User: I have two sequences here and want to learn what makes a binder better against this target.
Target, a GrpB family protein from Priestia: MLGLERGLVKLEPYNDKWSKLFDEERELLSSRLKELIIAIEHVGSTSIEGLFAKPIIDIAIGVSSLDVIIKLKEKVKALGYVEVPVSIEGKHVFARYNEKKITHFLHVMIYNQSLWIDQISFRDYLRSDPDAKIEY
Starting binder, a nanobody: DVQLVESGGGVVQPGGSLRLSCVASGYTGRFLLMGWYRQAPGKEREKVAHILVFNIIGYADSAKGRFTISRDESKNTVYLQMNSLRPEDTAAYYCRAVTRGPLIDYWGQGTLVTVSS

Backbone model:
């Protein structure tokens, strides 16, 4: 089951279906965003096999420049994503809902800059060391 | 080349405090992880505390409530404030740092902490 109501904290055991749910959204995003994106990566706790996680698919999207983000906003809005305010310069976050539950987050940032490298390196570290503890 | 140098170890009475420091040199970027591990005689090395990117901090159960990890990014330095020390905290304490893209692990030479009555 995917989705968590806003304001709730509920961790679930790793669900093998999360990888498939990511792949489905990746296909949708790739087809609709096409040349606007450089990379799409499964990130966050649902991307780490064996880790308890909020049942929300976090997706990192790498783009070439800030100008691309402006065009991307309109396209993801058409897919049901709503921008979520964040205080991190250079990062744009969008949430997709099913009724009252958030099911997906998009984290849009410039490809291969510091924020991207942090995100991917963090995921890769957690995949290589599944015993690492994460405080939410 | 990256080097990690620990300091601040020593001999202290139970209930006392120590502050460990680890200075990283030879690397100008930001580390994915900086942390502290320890190894008591006859035991395997264990995590004590770490700081990851996004300011994510983790503690071993044995350290929670007594130890505080912090970082000064401008000096590439990580600290471990150890309060309410117990004899079972006696160990060699090692600094660890992991780079980002690629992930490369570095370890310090260790600093000895002895808690004895």
């Amino acid at each position: 089951m995917l989705g968590l109501e806003r304001g709730l904290v509920k961790l679930e055991p790793y669900n093998d279906k999360w990888s498939k749910l990511f792949d489905e959204e990746r296909e949708l995003l790739s087809s609709r965003l096409k040349e606007l994106i450089i990379a799409i990566e499964h990130v966050g706790s649902t991307s780490i096999e064996g880790l308890f996680a909020k049942p929300i698919i976090d997706i990192a999207i790498g783009v070439s420049s800030l100008d691309v983000i402006i065009k991307l906003k309109e396209k993801v809005k058409a897919l049901g994503y709503v921008e979520v305010p964040v205080s991190i310069e250079g990062k744009h976050v969008f949430a997709r809902y099913n009724e009252k539950k958030i099911t997906h987050f998009l984290h849009v940032m410039i490809y291969n800059q510091s924020l991207w490298i942090d995100q991917i390196s963090f995921r890769d570290y957690l995949r290589s060391d599944p015993d690492a503890k994460i405080e939410y | 080349d990256v080097q990690l140098v620990e300091s601040g170890g020593g001999v202290v009475q139970p209930g006392g405090s120590l502050r460990l420091s680890c200075v990283a040199s030879g690397y100008t970027g930001r580390f994915l992880l900086m942390g502290w591990y320890r190894q008591a005689p006859g035991k395997e090395r264990e995590k004590v505390a770490h700081i990851l990117v996004f300011n994510i901090i983790g503690y071993a159960d044995s350290a929670k409530g007594r130890f505080t990890i912090s970082r000064d990014e401008s000096k590439n330095t990580v600290y471990l404030q150890m309060n309410s020390l117990r004899p079972e905290d006696t160990a060699a304490y090692y600094c660890r740092a992991v780079t980002r893209g690629p992930l490369i692990d570095y370890w310090g030479q260790g600093t000895l902490v002895t808690v004895s009555s």
Where do they meet?

Expert: They meet mainly along one target helix, where Asp118, Ser121, Phe122 and Tyr125 offer acidic, polar and aromatic surface. From the nanobody's CDR1, Arg30 forms a salt bridge with target Asp118, while Leu32 and Leu33 pack near Tyr125. From CDR2, Leu52, Val53, Phe54 and Ile56 cover Phe122 and its neighbors. From CDR3, Arg100 holds Ser114 and Asp118, the backbone of Gly101 hydrogen-bonds to Ser121, and Leu103 packs on Ser121, Asp124 and Tyr125. Numbering simply runs along each chain as shown. The structures and binding effects we discuss are all computed; they're plausible, but nobody has measured them.

User: Start with CDR3. Is the variant with asparagine in place of Arg100 a stronger binder?

Expert: No, it's predicted to be a weaker binder, so the starting design remains the best design so far. Arg100 hydrogen-bonds to Ser114, including its backbone, and pairs with the target's Asp118. Asparagine is polar but shorter and uncharged, so losing the salt bridge probably hurts. The model can't place the variant with confidence.

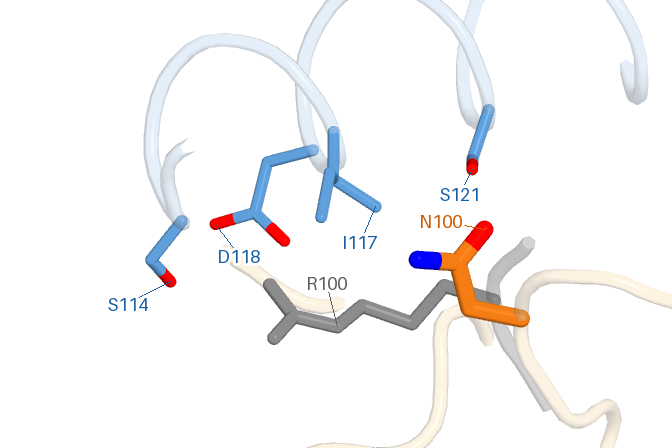
Asparagine in place of Arg100, laid onto the earlier design's pose, with the old side chain gray, the new one orange and target residues including Ser114 and Asp118 blue. Only one of the repeated predictions is pictured each time, with dashes for its possible hydrogen bonds; the description keeps to bonds found in a majority of the models.

User: Now CDR2. Is it correct to say that leucine in place of Phe54 outperforms the best design so far?

Expert: Incorrect; it's predicted to underperform, and the starting design stays in front. Phe54 packs on the target's Asp118, Gln119 and Phe122. Leucine is also hydrophobic but has no aromatic ring, which may leave Phe122 less well covered. The variant's own contacts are uncertain.

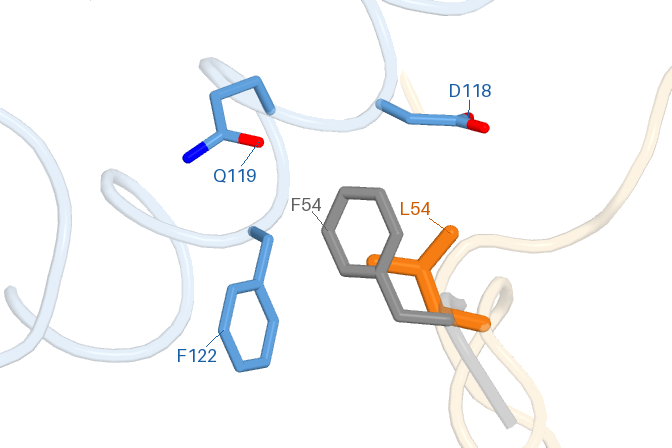
Leucine in place of Phe54, laid onto the earlier design's pose, near target Asp118, Gln119 and Phe122.

User: What's the verdict on three mutations together: phenylalanine in place of Arg30, valine in place of Arg100 and asparagine in place of Leu103?

Expert: Detrimental, by prediction, so none is kept. Together they remove two positive charges that face Asp118, and they put a polar side chain where Leu103 packed on Ser121, Asp124 and Tyr125. Losing both charges beside an acid is a likely reason, but the trio can't show which mutation matters most, and no reliable pose came out.

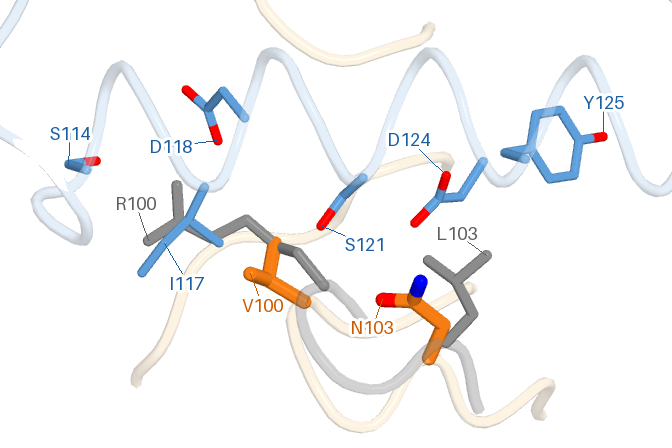
Valine in place of Arg100 and asparagine in place of Leu103, laid onto the earlier design's pose, near target Asp118, Asp124 and Tyr125.

User: Back to CDR1. Does phenylalanine in place of Leu32 weaken or strengthen the association with the target?

Expert: It's predicted to weaken it, and the starting design is still the reference. Leu32 packs on Ser121, Phe122 and Tyr125. Phenylalanine keeps the hydrophobic character but is bulkier, and perhaps there isn't room for it. That's only an inference, since the new ring's position isn't modelled confidently.

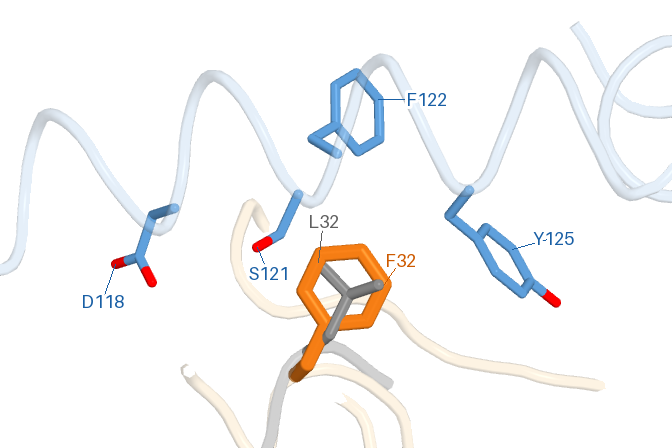
Phenylalanine in place of Leu32, near target Ser121, Phe122 and Tyr125.

User: Could another trio cost the binder some of its grip: phenylalanine in place of Leu52, asparagine in place of Arg100 and asparagine in place of Leu103?

Expert: Yes, the grip is expected to loosen, and the starting design is kept. Leu52 packs on Tyr125, Arg100 reaches Ser114 and Asp118, and Leu103 covers Ser121, Asp124 and Tyr125. Asparagine at position 100 was already predicted to be harmful alone, so it may account for part of the loss. What the other two contribute can't be separated, and the modelled interface is again unreliable.

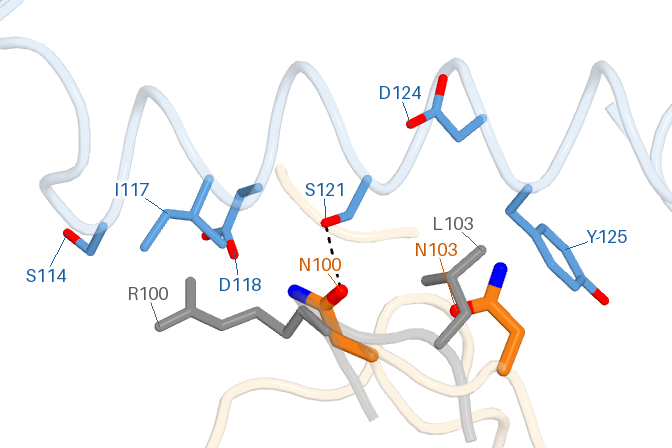
Asparagine in place of both Arg100 and Leu103, near target Ser114, Asp118, Asp124 and Tyr125.

User: Is the variant with serine in place of Gly101, in CDR3, a stronger binder?

Expert: No, the prediction is weaker binding, and the starting design holds its place. Gly101 uses its backbone to hydrogen-bond to the target's Ser121. Serine has a backbone too, but it adds a side chain, and the extra bulk may disturb a close approach. The pose is too uncertain to confirm this.

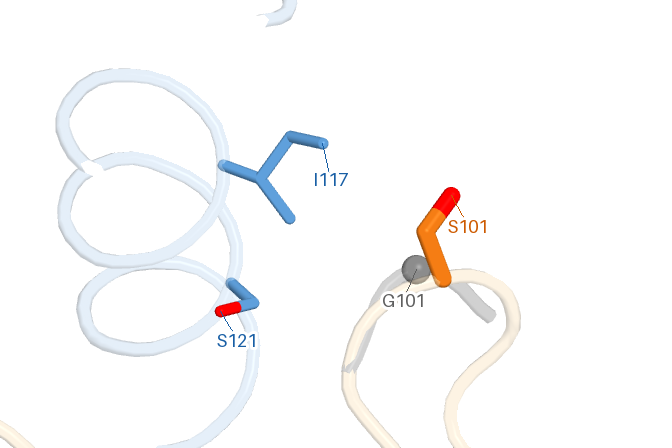
Serine in place of Gly101, near target Ile117 and Ser121.

User: Is it correct to say that isoleucine in place of Leu32 outperforms the best design so far?

Expert: Correct; it's predicted to outperform it, and it becomes the best design so far. Ile32 still packs on Ser121 and Tyr125, though no longer on Phe122. Elsewhere, Ile56 gains packing on Tyr136 and Arg100 on Ser114. Isoleucine is as hydrophobic as leucine and no larger, unlike phenylalanine, which may be why this position accepts it.

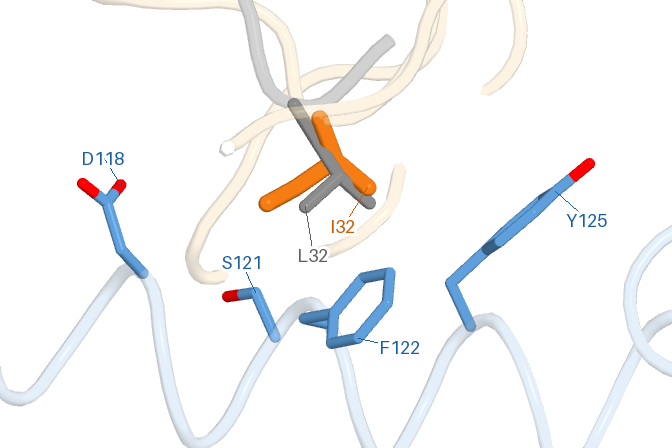
Isoleucine in place of Leu32, near target Ser121, Phe122 and Tyr125.

User: With Ile32 in place, what's the verdict on valine in place of Phe54?

Expert: Detrimental, and by a large predicted margin, so the Ile32 design carries on. Phe54 now packs on Asp118 and Phe122. Valine is much smaller and has no ring, so it probably can't fill the same space. Its actual contacts aren't resolved with any confidence.

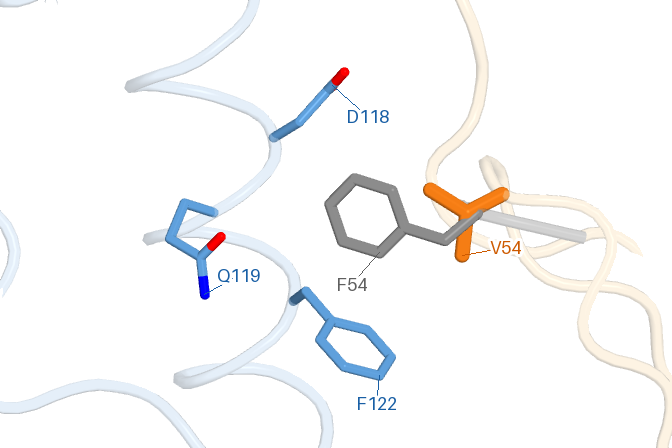
Valine in place of Phe54, laid onto the earlier design's pose, near target Asp118, Gln119 and Phe122.

User: Does this trio weaken or strengthen the association: phenylalanine in place of Leu33, arginine in place of Tyr59 and aspartate in place of Leu103?

Expert: It's predicted to weaken it greatly, so the Ile32 design stays. Leu33 packs on Tyr125, Tyr59 only grazes Glu135 in the loop beyond the helix, and Leu103 packs on Ser121, Asp124 and Tyr125. Aspartate puts a negative charge near the target's own Asp124, so repulsion is a plausible part of the problem. The three effects remain tangled, without a dependable pose to sort them out.

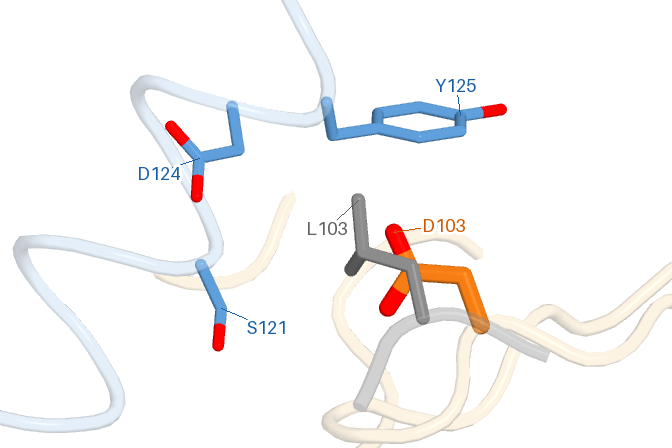
Aspartate in place of Leu103, near target Ser121, Asp124 and Tyr125.

User: Could glutamine in place of Phe54, tryptophan in place of Arg96 and glutamine in place of Gly101, all at once, cost the binder some of its grip?

Expert: Yes, a large loss is predicted, and the Ile32 design is still the one to beat. Phe54 covers Asp118 and Phe122, Arg96 in CDR3 hydrogen-bonds to Tyr125 and forms a salt bridge with Asp129, and Gly101 holds Ser121 through its backbone. The set gives up a hydrophobic ring and a positive charge together, which likely hurts, though no single mutation can be blamed. The new contacts can't be trusted.

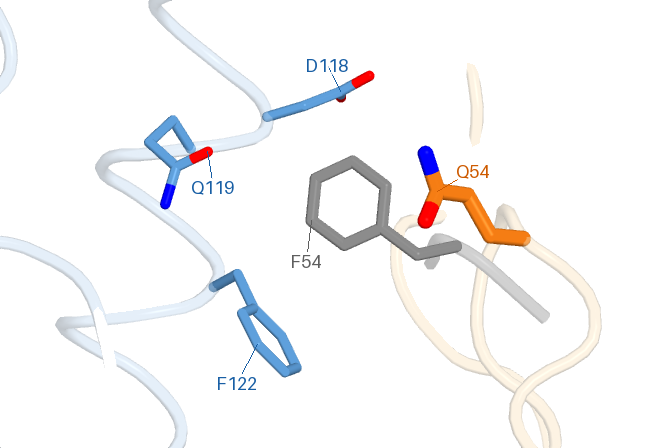
Glutamine in place of Phe54, laid onto the earlier design's pose, near target Asp118, Gln119 and Phe122.

User: Is the variant with serine in place of Arg100 a stronger binder?

Expert: Yes, it's predicted to be stronger, and it becomes the best design so far. The arginine's bonds to Ser114 and its salt bridge with Asp118 go, but Ser100 hydrogen-bonds to Asp118 and Ser121, while Arg30 and Ile32 gain packing on Asp118. A small polar side chain seems to suit this spot. Asparagine is polar too, yet it fared worse in the starting design; the contacts don't explain the difference, and the two were tried in different backgrounds.

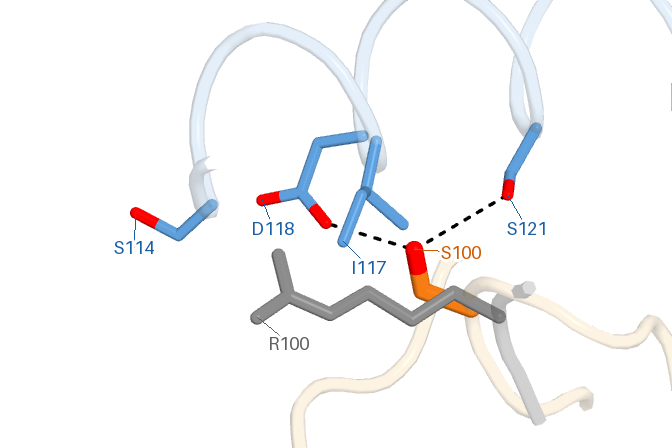
Serine in place of Arg100, near target Ser114, Asp118 and Ser121.

User: Is it correct to say that glycine in place of Asn55, in CDR2, outperforms that?

Expert: Incorrect; it's predicted to underperform, so the Ser100 design remains. Neither residue has a steady contact with the target. Yet Arg30, Ile32 and Val53 all lose packing on Asp118. Glycine is more flexible, so the loop may be held less firmly, but that's an indirect inference.

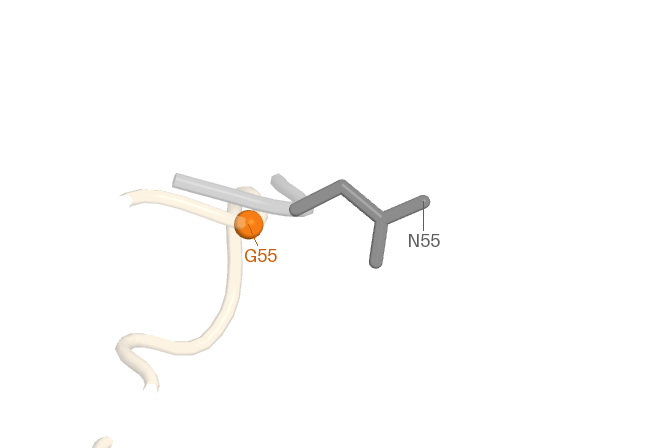
Glycine in place of Asn55, with no target residue close enough to be drawn.

User: What's the verdict on valine in place of Phe54, now that Ser100 is present?

Expert: Detrimental again, with a large predicted loss, and the Ser100 design is unchanged. Phe54 packs on Asp118, Gln119 and Phe122 here. The same inference holds as before: valine is too small and lacks the ring. Its placement is uncertain here as well.

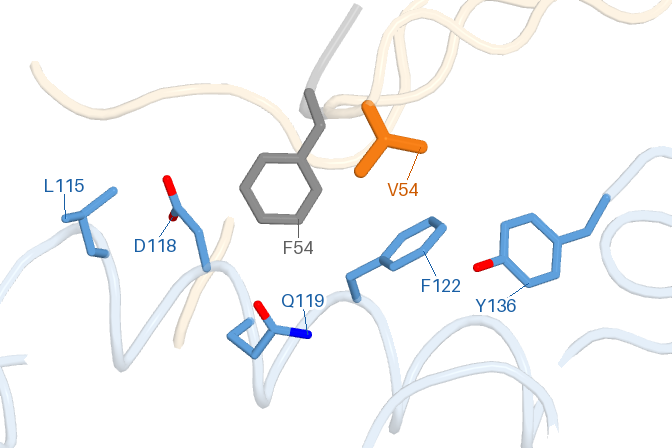
Valine in place of Phe54 in the Ser100 design, near target Leu115, Asp118, Gln119 and Phe122.

User: Does tyrosine in place of Arg30, in CDR1, weaken or strengthen the association?

Expert: It's predicted to weaken it severely, so Arg30 stays. That arginine pairs with Asp118, packs on Ser114 and Asp118, and hydrogen-bonds to the backbone of Ser114. Tyrosine can hydrogen-bond but carries no positive charge to answer the aspartate, which probably matters most. The model offers no trustworthy pose for it.

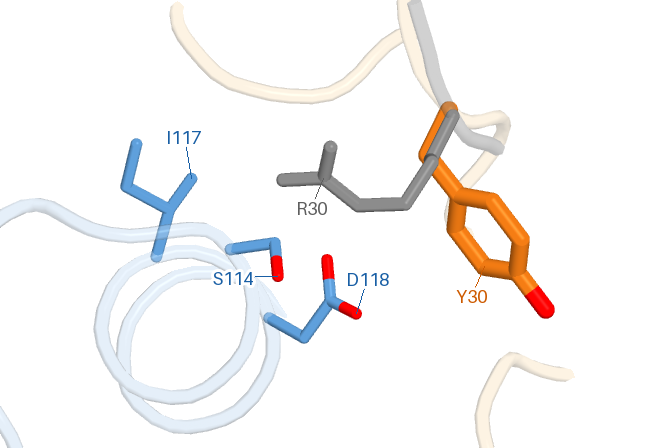
Tyrosine in place of Arg30, near target Ser114, Ile117 and Asp118.

User: Could tyrosine in place of Leu52, phenylalanine in place of Ile56 and threonine in place of Pro102 together cost the binder some of its grip?

Expert: No, the grip is predicted to tighten, and this trio becomes the best design so far. Tyr52 keeps the packing on Phe122 and Tyr125, and Phe56 packs on Phe122 and now Tyr136. Position 102 has no steady contact before or after. Elsewhere, Lys47 gains a salt bridge with Glu135, while Arg96 trades its salt bridge with Asp129 for a hydrogen bond to Tyr125, and Ile32 loses packing on Asp118 and Phe122. Larger aromatic side chains against an aromatic patch may help, but the three mutations weren't separated.

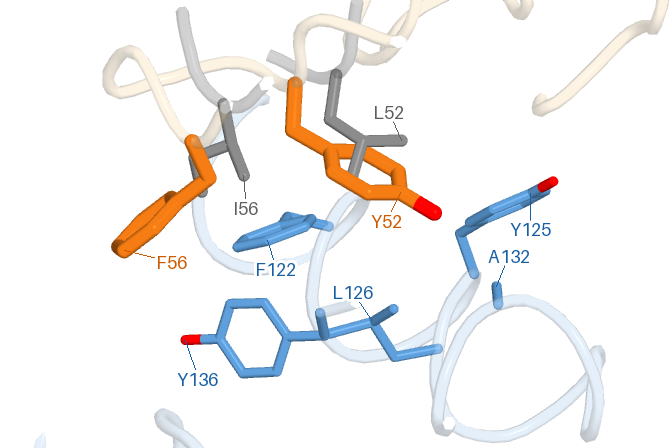
Tyrosine in place of Leu52 and phenylalanine in place of Ile56, near target Phe122, Tyr125 and Tyr136.

User: Is the variant with glutamate in place of Gly58, in CDR2, a stronger binder?

Expert: Yes, stronger by prediction, and it becomes the best design so far. Gly58 had no steady contact, whereas the Glu58 side chain hydrogen-bonds to the backbone of Lys133. Tyr52 also gains packing on Ile134. In exchange, Lys47 loses its contacts with Glu135, and Leu103 its packing on Tyr125. Glycine has no side chain to offer, so a longer polar one probably helps by reaching the loop.

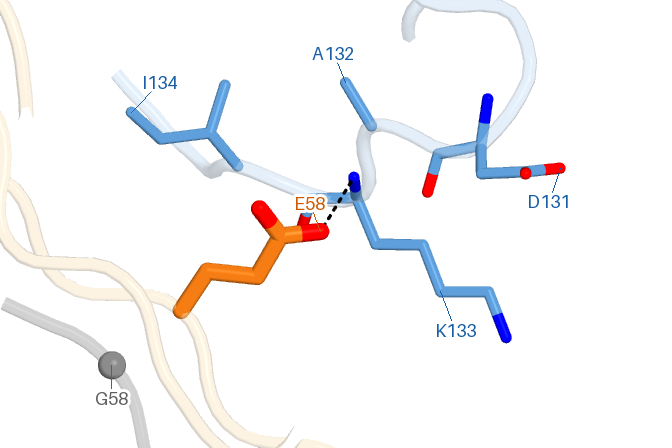
Glutamate in place of Gly58, near target Asp131, Ala132, Lys133 and Ile134.

User: So which design finishes on top?

Expert: That last one, with Ile32, Tyr52, Phe56, Glu58, Ser100 and Thr102. It's predicted to bind far better than the starting design, and its modelled interface is confident.
Final design: DVQLVESGGGVVQPGGSLRLSCVASGYTGRFILMGWYRQAPGKEREKVAHIYVFNFIEYADSAKGRFTISRDESKNTVYLQMNSLRPEDTAAYYCRAVTSGTLIDYWGQGTLVTVSS

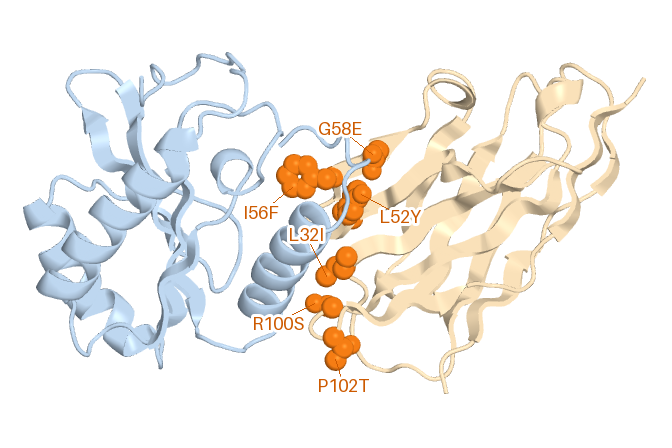
The whole final complex, with the target pale blue, the binder pale orange and the side chains that differ from the start shown as orange spheres.

User: What does this target want from a binder, then?

Expert: The predictions favor a positive charge at position 30 facing Asp118, and a phenylalanine at position 54 over Asp118 and Phe122; leucine and valine both fell short there. Position 32 favors a compact aliphatic side chain, with isoleucine ahead of leucine and phenylalanine behind. Position 100 does best with serine, though asparagine's failure in the starting design warns that polarity alone isn't enough. Position 101 favors glycine, whose backbone holds Ser121.

Toward the loop, glutamate at position 58 is favored for reaching Lys133's backbone. Aromatic side chains at 52 and 56 look promising against Phe122, Tyr125 and Tyr136, but they were only predicted to help as part of a trio. Leucine at 103 and arginine at 96 are sensible to keep, though their replacements were tested only in groups.

What to avoid, on these predictions, is shrinking Phe54, removing the charge at 30, adding bulk at 101, or assuming a residue without contacts is free to change: glycine at 55 was predicted to weaken binding without touching the target at all.